# Design review of a minibinder against CheW

The target was bacterial CheW, the positive regulator of CheA protein activity.

Target sequence: MSLEAAAEQLKMREKISDNKKKQEENARRAKEEEVVYHQWATFRVNQELYGIDVMQVKEVLRYVEITPVPGADFSVLGIINVRGNVVTVIDTRRLFHMADVPYDDDTRIIIVELNDKEVIGLVVDSVDEVINLPANRVDRAPNLSGDESTKRFVQGVCYHNNILIILLDLTKMLLSITPATDDDLGY

Starting binder sequence: NRRLRMTKEEAKEFWELVVQFAREEGLSKHDAFALRVSASKYVIRQGVPSNEIQKEAQKLFREYLEEQ

Co-folded model of the target and the binder:
Amino acid sequence: MSLEAAAEQLKMREKISDNKKKQEENARRAKEEEVVYHQWATFRVNQELYGIDVMQVKEVLRYVEITPVPGADFSVLGIINVRGNVVTVIDTRRLFHMADVPYDDDTRIIIVELNDKEVIGLVVDSVDEVINLPANRVDRAPNLSGDESTKRFVQGVCYHNNILIILLDLTKMLLSITPATDDDLGY
Amino acid sequence: NRRLRMTKEEAKEFWELVVQFAREEGLSKHDAFALRVSASKYVIRQGVPSNEIQKEAQKLFREYLEEQ
Repeated sequence: MSLEAAAEQLKMREKISDNKKKQEENARRAKEEEVVYHQWATFRVNQELYGIDVMQVKEVLRYVEITPVPGADFSVLGIINVRGNVVTVIDTRRLFHMADVPYDDDTRIIIVELNDKEVIGLVVDSVDEVINLPANRVDRAPNLSGDESTKRFVQGVCYHNNILIILLDLTKMLLSITPATDDDLGY
Repeated sequence: NRRLRMTKEEAKEFWELVVQFAREEGLSKHDAFALRVSASKYVIRQGVPSNEIQKEAQKLFREYLEEQ
């Protein structure tokens, strides 16, 4: 092998190695850029941390007096008026079959909107934060012990800062109840 | 196309700025949460360019204050 042939072979190996490293770096960056991130609005119920899709949150209200609706589902507290719109309000503790507690200064009503324009208020013990989670960090088949009714609403879990967050499927959760209707309002 | 993706770095910078503005103005935990929700929805829909992140964060914060 001549010196020129050896030099050309070495140059080719260096070029191939550089291309391989660049391809691996680009693939890793492309994989990271392809990871879908979902943003979750988190809140507490009975000291446990839950999350719902941030895009379904319309607004957050401090606790306001709720007008009871006779004959409504056990989890339905009644209705409130939000800028001229009647909004059914649901107690998450009742929906999760948890003990009632008195409301306090941390109590919030999260106004949520589903894809079909239905607007519902969720009473929660407190709001926490909005977190940004990669979809691959969510355990979608968690081994959860406990109440079967709560498991129906869970779409996944994740650990964030060493705290378990229970990610809810808001659509499934709200389809399990009967919202207030005109008949329920006495019209 | 259906849902704008944000880069991890863009989302983090935008959210940190909004949280920082809320702390500097002494906003309650309630208002900070509401701002974080609004900021997250804005980033998802708009895809904030990195050279405008501070300006857009200030605009979102000002609009929130005006609505209160």

All structures and binding outcomes described here were predicted by computer, and none was measured.

1. The first candidate changed binder Lys29 to Leu and His30 to Gln, both in helix 2. In the starting design, which served as the initial reference, Lys29 hydrogen-bonded to the backbone of target Val127. His30 lay against target Val60, Leu61, Arg62 and Arg108, with hydrogen bonds to Arg108 and the Val60 backbone. The binder carrying these substitutions was predicted to underperform the reference. It could not be placed reliably on CheW, so its contacts were unknown. Leucine has no side-chain hydrogen-bond donor and glutamine lacks histidine's flat ring, and either loss may have mattered.

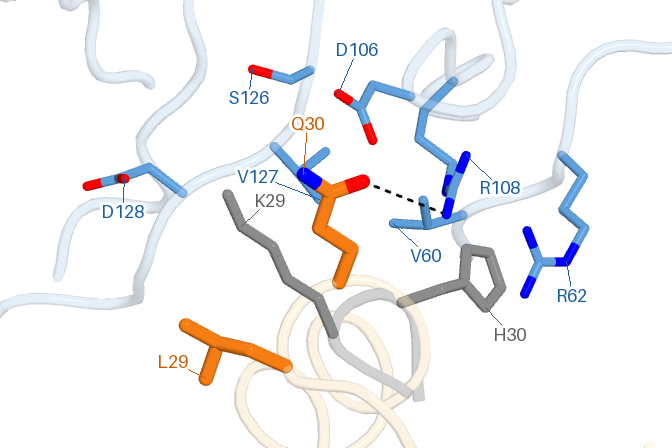
Binder Lys29 to Leu and His30 to Gln, with old side chains in gray, new ones in orange and target residues, including Val60, Arg108 and Val127, in blue. Each close-up shows one of several predicted models, with close polar atoms joined by dashes; the text counts only contacts that most of the models share.

2. Binder Ser28 to Gln was combined with Lys29 to Leu. Ser28, in the loop before helix 2, hydrogen-bonded to target Arg62, while Lys29 bonded to the backbone of target Val127. When the binder took on this pair, its predicted engagement with CheW was impaired. No dependable binding arrangement emerged. The recurrence of Leu29 suggested that the lysine's hydrogen bond was useful, although that substitution was never tried alone.

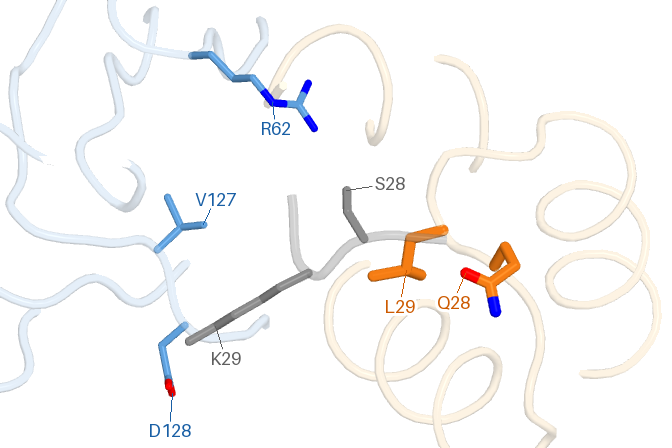
Binder Ser28 to Gln and Lys29 to Leu, overlaid on the reference pose beside target Arg62, Val127 and Asp128.

3. This candidate changed binder Val37 to Ala and Ser40 to Ala, about a turn apart on helix 2. Both original residues touched target Val54, and Val37 also reached target Val57. The mutant showed diminished binding in the prediction. Its position on the target was uncertain, but the smaller side chains plausibly left this hydrophobic patch less well covered.

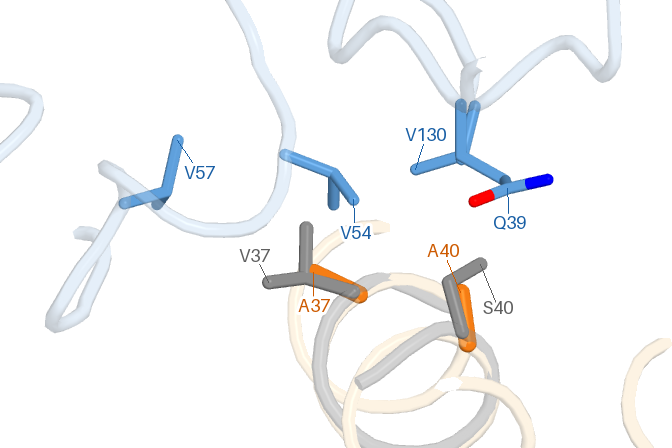
Binder Val37 to Ala and Ser40 to Ala, overlaid on the reference pose near target Gln39, Val54 and Val57.

4. Binder His30 to Glu came with Phe33 to His, also in helix 2. His30 bonded to target Arg108 and the backbone of target Val60, while Phe33 rested against target Val60, Val127, Asp128 and Glu129. Under these substitutions, the modelled interface became much weaker. The complex was too uncertain to yield contacts. Glutamate might seem suited to the target's nearby arginines, but it cannot reproduce histidine's ring packing or donate a hydrogen bond. At position 33, a smaller, more polar ring may also have suited the target valines poorly.

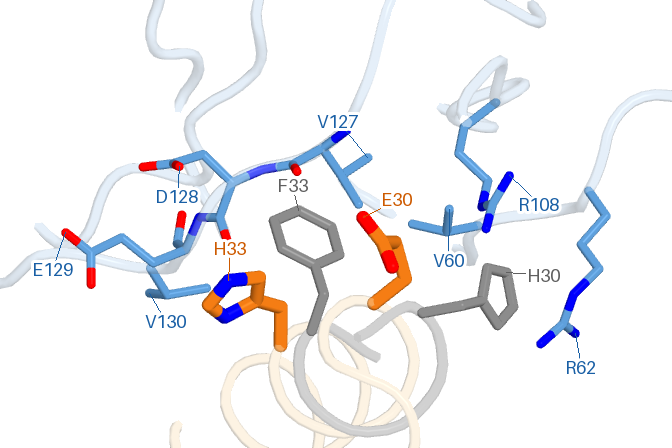
Binder His30 to Glu and Phe33 to His, overlaid on the reference pose among target Val60, Arg62, Arg108 and Val127.

5. The substitutions here were binder Lys8 to Glu, in helix 1, and Phe33 to Tyr. Lys8 leaned on target Tyr37, and Phe33 covered target Val60 and the strand from Val127 to Glu129. The variant was predicted to gain affinity, and it became the reference with both substitutions carried forward. Glu8 only grazed target Tyr37, while Tyr33 kept the ring contacts and added a hydrogen bond to the backbone of target Thr42. The binder also shifted, bringing its Arg3 against target Val36. The new hydroxyl may have helped, but its effect could not be separated from the charge reversal at position 8 or the movement.

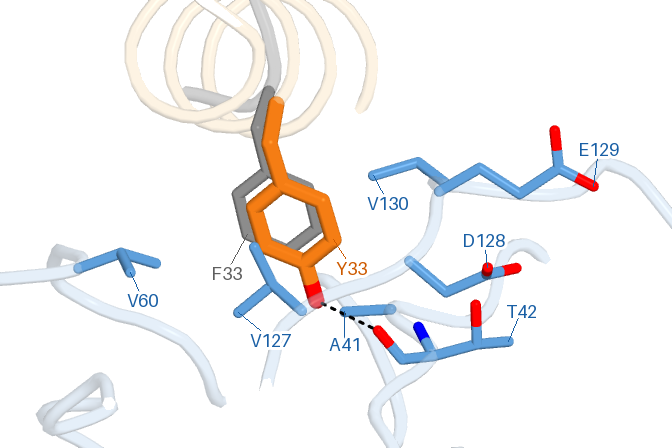
Binder Phe33 to Tyr near target Thr42, Val60 and Val127, with the earlier binder overlaid on the candidate's pose.

6. Binder Arg36 to Lys was paired with Ser50 to Asp. In the reference, Arg36 of helix 2 formed a salt bridge with target Glu129, lay against target Val130 and hydrogen-bonded to that valine's backbone. Ser50, in a loop, made only glancing contact with target Arg29. With these changes, predicted binding weakened sharply, and no trustworthy placement was found. Lysine kept the positive charge, so the shape and hydrogen-bonding reach of arginine's guanidinium group may have mattered, though Asp50 could also have contributed.

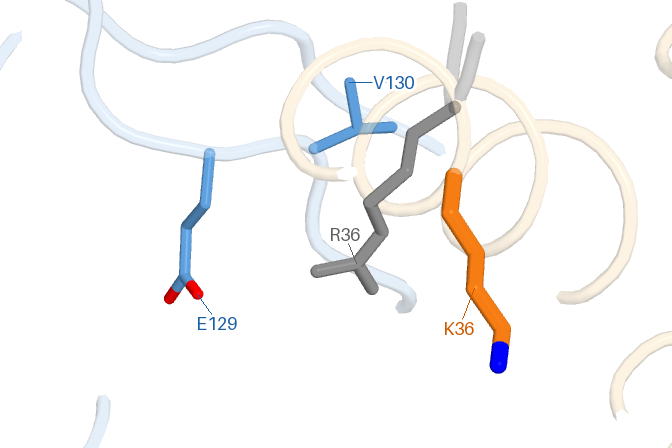
Binder Arg36 to Lys, overlaid on the reference pose beside target Glu129 and Val130.

7. This candidate changed binder Gln20 to Lys and Val37 to Ile. Gln20, in helix 1, had no consistent contact with CheW, whereas Val37 sat against target Val54 and Val57. The binder carrying the pair was predicted to fall far short of the reference. Its contacts could not be established. Together with the earlier alanine, the isoleucine suggested that this site preferred a side chain of valine's size, but each had been accompanied by another substitution.

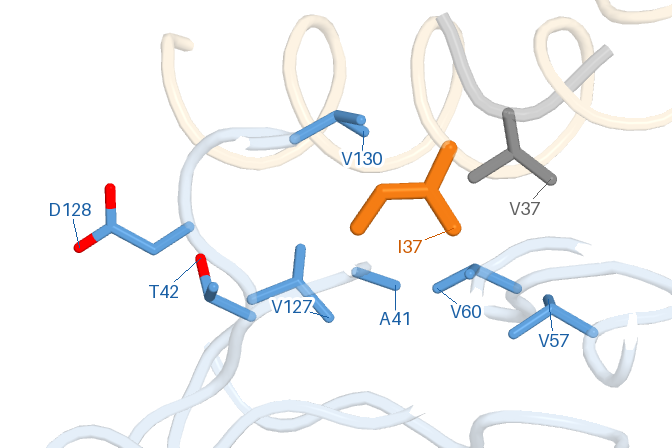
Binder Val37 to Ile, with target residues including Val57, Val60 and Val130.

8. Binder Met6 to Glu accompanied Tyr33 to Val. Met6, in the N-terminal loop, shared a backbone hydrogen bond with target Val35 and touched target Tyr37. Tyr33 bonded to the backbone of target Thr42 and covered target Val60 and Val127 through Glu129. Once the binder took on these changes, its computed engagement was severely impaired, with no reliable bound structure. Valine probably could not fill the space of an aromatic ring. Glutamate at position 6 could in principle keep the backbone bond, but may have been a poorer partner for the target tyrosine.

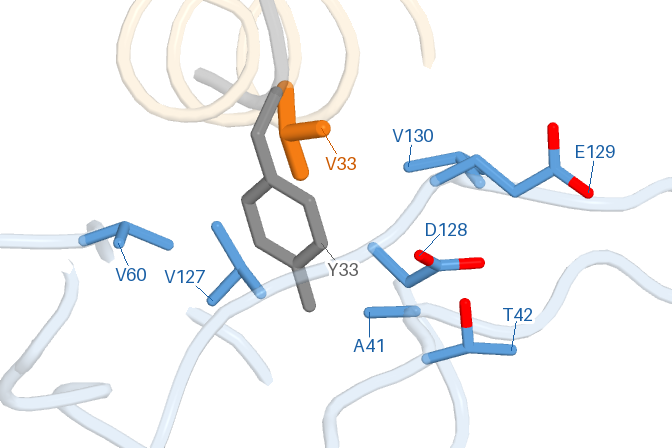
Binder Tyr33 to Val, with target Thr42, Val60 and Val127 through Val130.

9. Binder Glu8 to Phe was tried with Arg36 to Leu. Glu8 brushed target Tyr37, and Arg36 engaged target Glu129 and Val130. Predicted binding was diminished in this mutant. It adopted a different pose, in which Phe8 found no steady partner and Leu36 still touched target Val130 but made neither the salt bridge nor the backbone hydrogen bond. Hydrophobic contact alone seemed an inadequate replacement for arginine's polar interactions, although the second substitution and the changed pose complicated that reading.

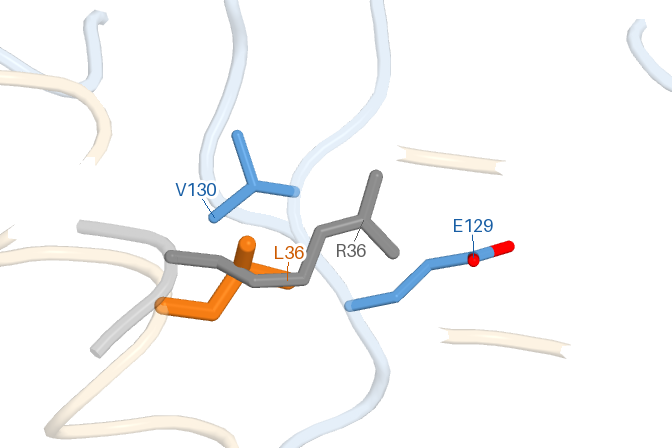
Binder Arg36 to Leu beside target Glu129 and Val130.

10. This candidate changed binder Ala11 to Gln, in helix 1, and Gln58 to Asp, in helix 3. Ala11 lay just within reach of target Tyr37 and Asn132, and Gln58 had no persistent target contact. Under these substitutions, the predicted interface became far weaker. Neither new residue engaged CheW steadily, the pose shifted, and binder Arg3 lost its contact with target Val36. These modest contact changes did not explain so large a decline.

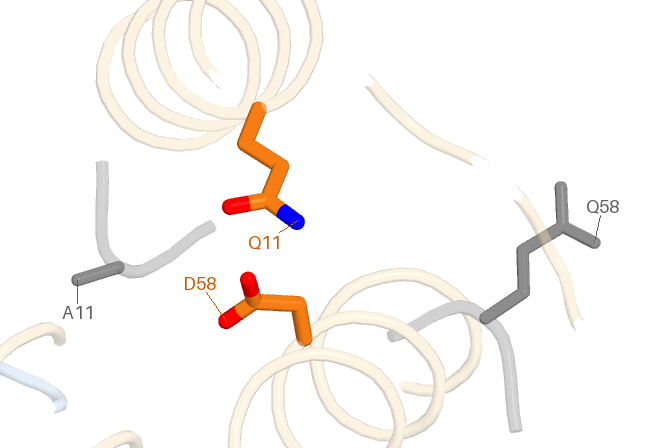
Binder Ala11 to Gln and Gln58 to Asp, with the earlier binder overlaid on the candidate's pose and no target residue close enough to draw.

11. Binder Glu9 to Gln, in helix 1, was combined with Asp31 to Met, in helix 2. Neither original residue made sustained contact with the target. The variant was predicted to lose a great deal of affinity, and its placement was unresolved. Interface contacts offered no explanation. Both substitutions removed a negative charge, so an effect on the binder's own structure or electrostatics was possible.

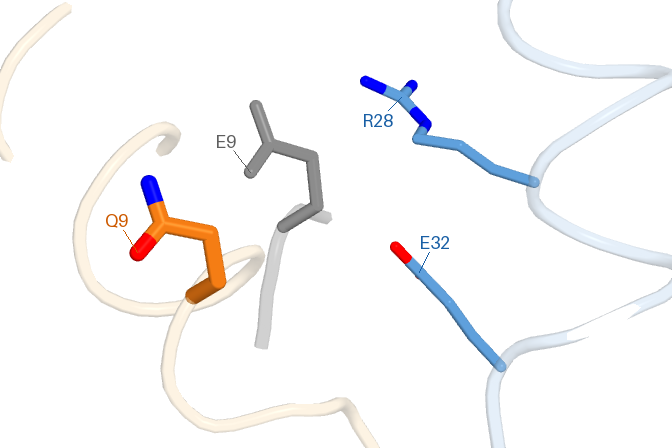
Binder Glu9 to Gln, overlaid on the reference pose with target Arg28 and Glu32.

12. The substitutions were binder Leu4 to Val and Lys41 to Leu. Leu4, in the N-terminal loop, paired its backbone with that of target Tyr37 and touched target Gln39. Lys41, in helix 2, lay along target Met55 and hydrogen-bonded to the backbone of target Val57. With this pair, modelled binding weakened greatly, leaving no credible pose. Lysine offers a long nonpolar stem and a polar tip, and leucine could have replaced only part of the stem. The β-branched valine might also have disturbed the loop's fit.

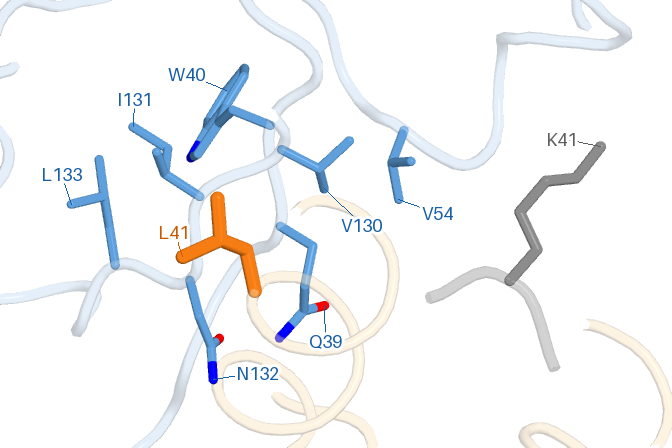
Binder Lys41 to Leu, overlaid on the reference pose with target residues including Gln39, Val54 and Val130.

13. Binder Arg2 to Thr came with Arg36 to Tyr. Arg2, in the N-terminal loop, rested on target Met55, while Arg36 held the salt bridge to target Glu129 and the backbone bond to target Val130. The binder carrying both was predicted to underperform the reference by a wide margin. Its contacts could not be assigned with confidence. A rigid, neutral ring was probably a poor stand-in for arginine, in keeping with the lysine and leucine results, though the loss of Arg2 may have added to the cost.

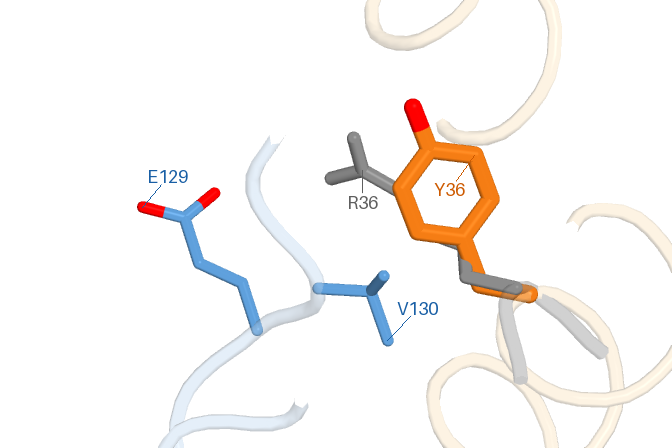
Binder Arg36 to Tyr beside target Glu129 and Val130.

14. This candidate changed binder Ser28 to Asp and Tyr33 to Phe, restoring the original ring. In the reference, Ser28 only skimmed target Arg62, and Tyr33 bonded to the backbone of target Thr42 from its site over target Val60 and Val127 through Glu129. When the binder took on these substitutions, its predicted engagement was greatly enhanced, and it became the reference. Asp28 formed a salt bridge with target Arg62. Phe33 gave up the hydrogen bond but kept the ring contacts and also touched target Ala41. As the pose shifted, target Gln39 gained packing from binder Trp15 and hydrogen bonds from binder Arg36 and Ser40, while binder Arg3 left target Val36. The new charge pair was a plausible contributor, though it was not isolated, and the tyrosine hydroxyl appeared dispensable in this setting.

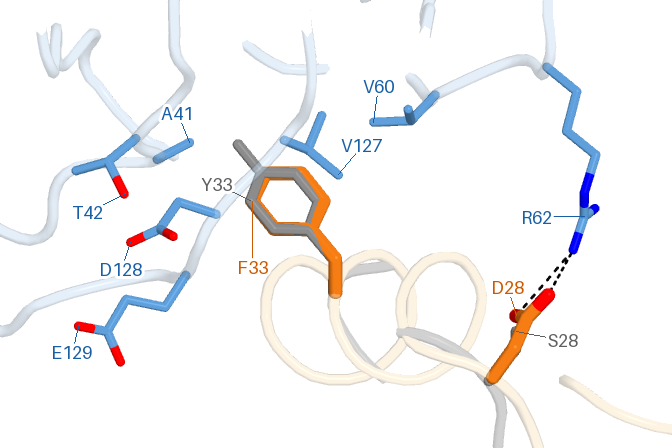
Binder Ser28 to Asp and Tyr33 to Phe, with target residues including Ala41, Val60, Arg62 and Val127.

15. Binder Asn51 to His, in a loop, was paired with Gln54 to Ala, in helix 3. Neither original residue had a stable partner on CheW. The mutant's computed binding was greatly diminished. The new residues also lacked steady contacts, yet the binder shifted. Its Arg3 touched target Val36 and His38 and hydrogen-bonded to the latter, while its Glu8 lost packing against target Tyr37. Target Gln39 lost the packing from binder Trp15 and the hydrogen bond from binder Arg36. Those losses may have mattered, but the contacts did not reveal why the binder moved.

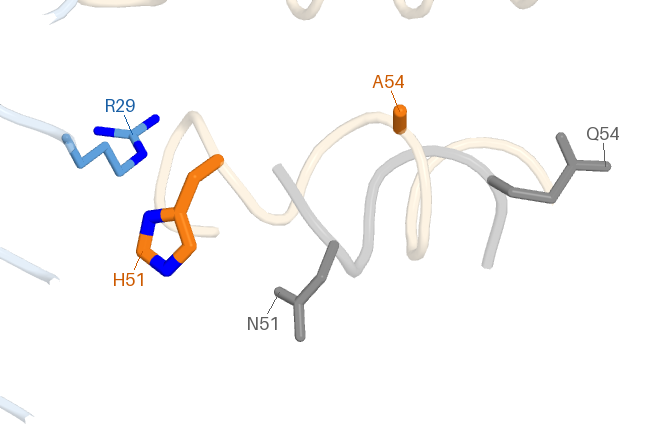
Binder Asn51 to His and Gln54 to Ala with target Arg29, the earlier binder overlaid on the candidate's pose.

16. Binder Arg45 to Asn was combined with Asn51 to His. Arg45, in helix 2, lay against target Met55, and Asn51 had no regular target contact. Under these substitutions, the modelled interface became much weaker. Asn45 scarcely reached target Met55, and His51 found no steady partner. The pose shifted, again bringing binder Arg3 to target Val36 and His38. Binder Glu8 lost its packing on target Tyr37, and binder Arg36 and Ser40 lost their hydrogen bonds to target Gln39. Shortening residue 45 probably cost some packing, but the similar rearrangement in both His51 candidates cast suspicion on that substitution too.

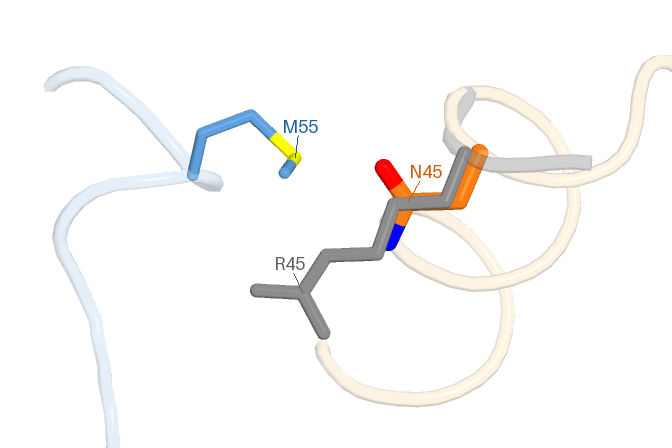
Binder Arg45 to Asn beside target Met55.

The best design was candidate 14, which differed from the start only by Lys8 to Glu and Ser28 to Asp. It was predicted to bind far better than the starting design, and its interface was modelled with confidence.

Final binder sequence: NRRLRMTEEEAKEFWELVVQFAREEGLDKHDAFALRVSASKYVIRQGVPSNEIQKEAQKLFREYLEEQ

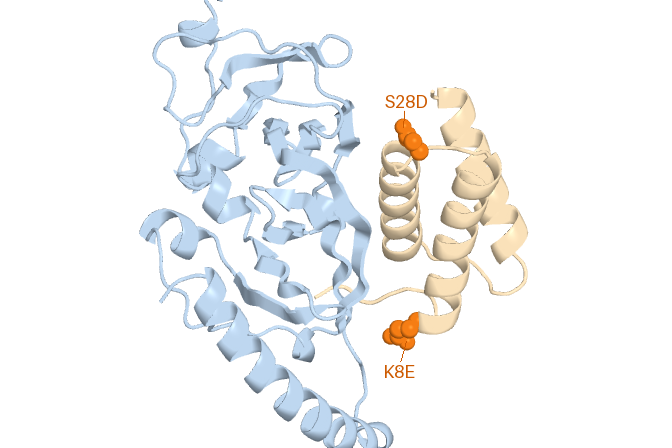
The whole final complex, with CheW in pale blue, the binder in pale orange and the side chains from Lys8 to Glu and Ser28 to Asp as orange spheres.

The predictions favored an interface carried by binder helix 2, although the substitutions came in pairs and each positional preference remained an inference. At one end, the favored residues were an acidic Asp28 facing target Arg62, Lys29 bonding to the backbone of target Val127, and His30 combining ring packing with hydrogen bonds to target Val60 and Arg108. Position 33 suited a large aromatic ring over target Val60 and Val127, with phenylalanine in the best design. Further along, compact Val37 covered target Val54 and Val57, Arg36 and Ser40 offered hydrogen bonds to target Gln39, and the nonpolar portions of Lys41, Ile44 and Arg45 lay around target Met55. From helix 1, Glu8 met target Tyr37, and the broad ring of Trp15 met target Gln39 and Asn132.

The predictions disfavored candidates that put a smaller residue at binder position 33, resized Val37, replaced His30 or Arg36, shortened Arg45, or exchanged the backbone-bonding Lys29 or Lys41 for leucine. They also gave no support for treating positions outside the interface as free to vary, since candidates altered only at sites with little or no target contact suffered large losses in predicted binding.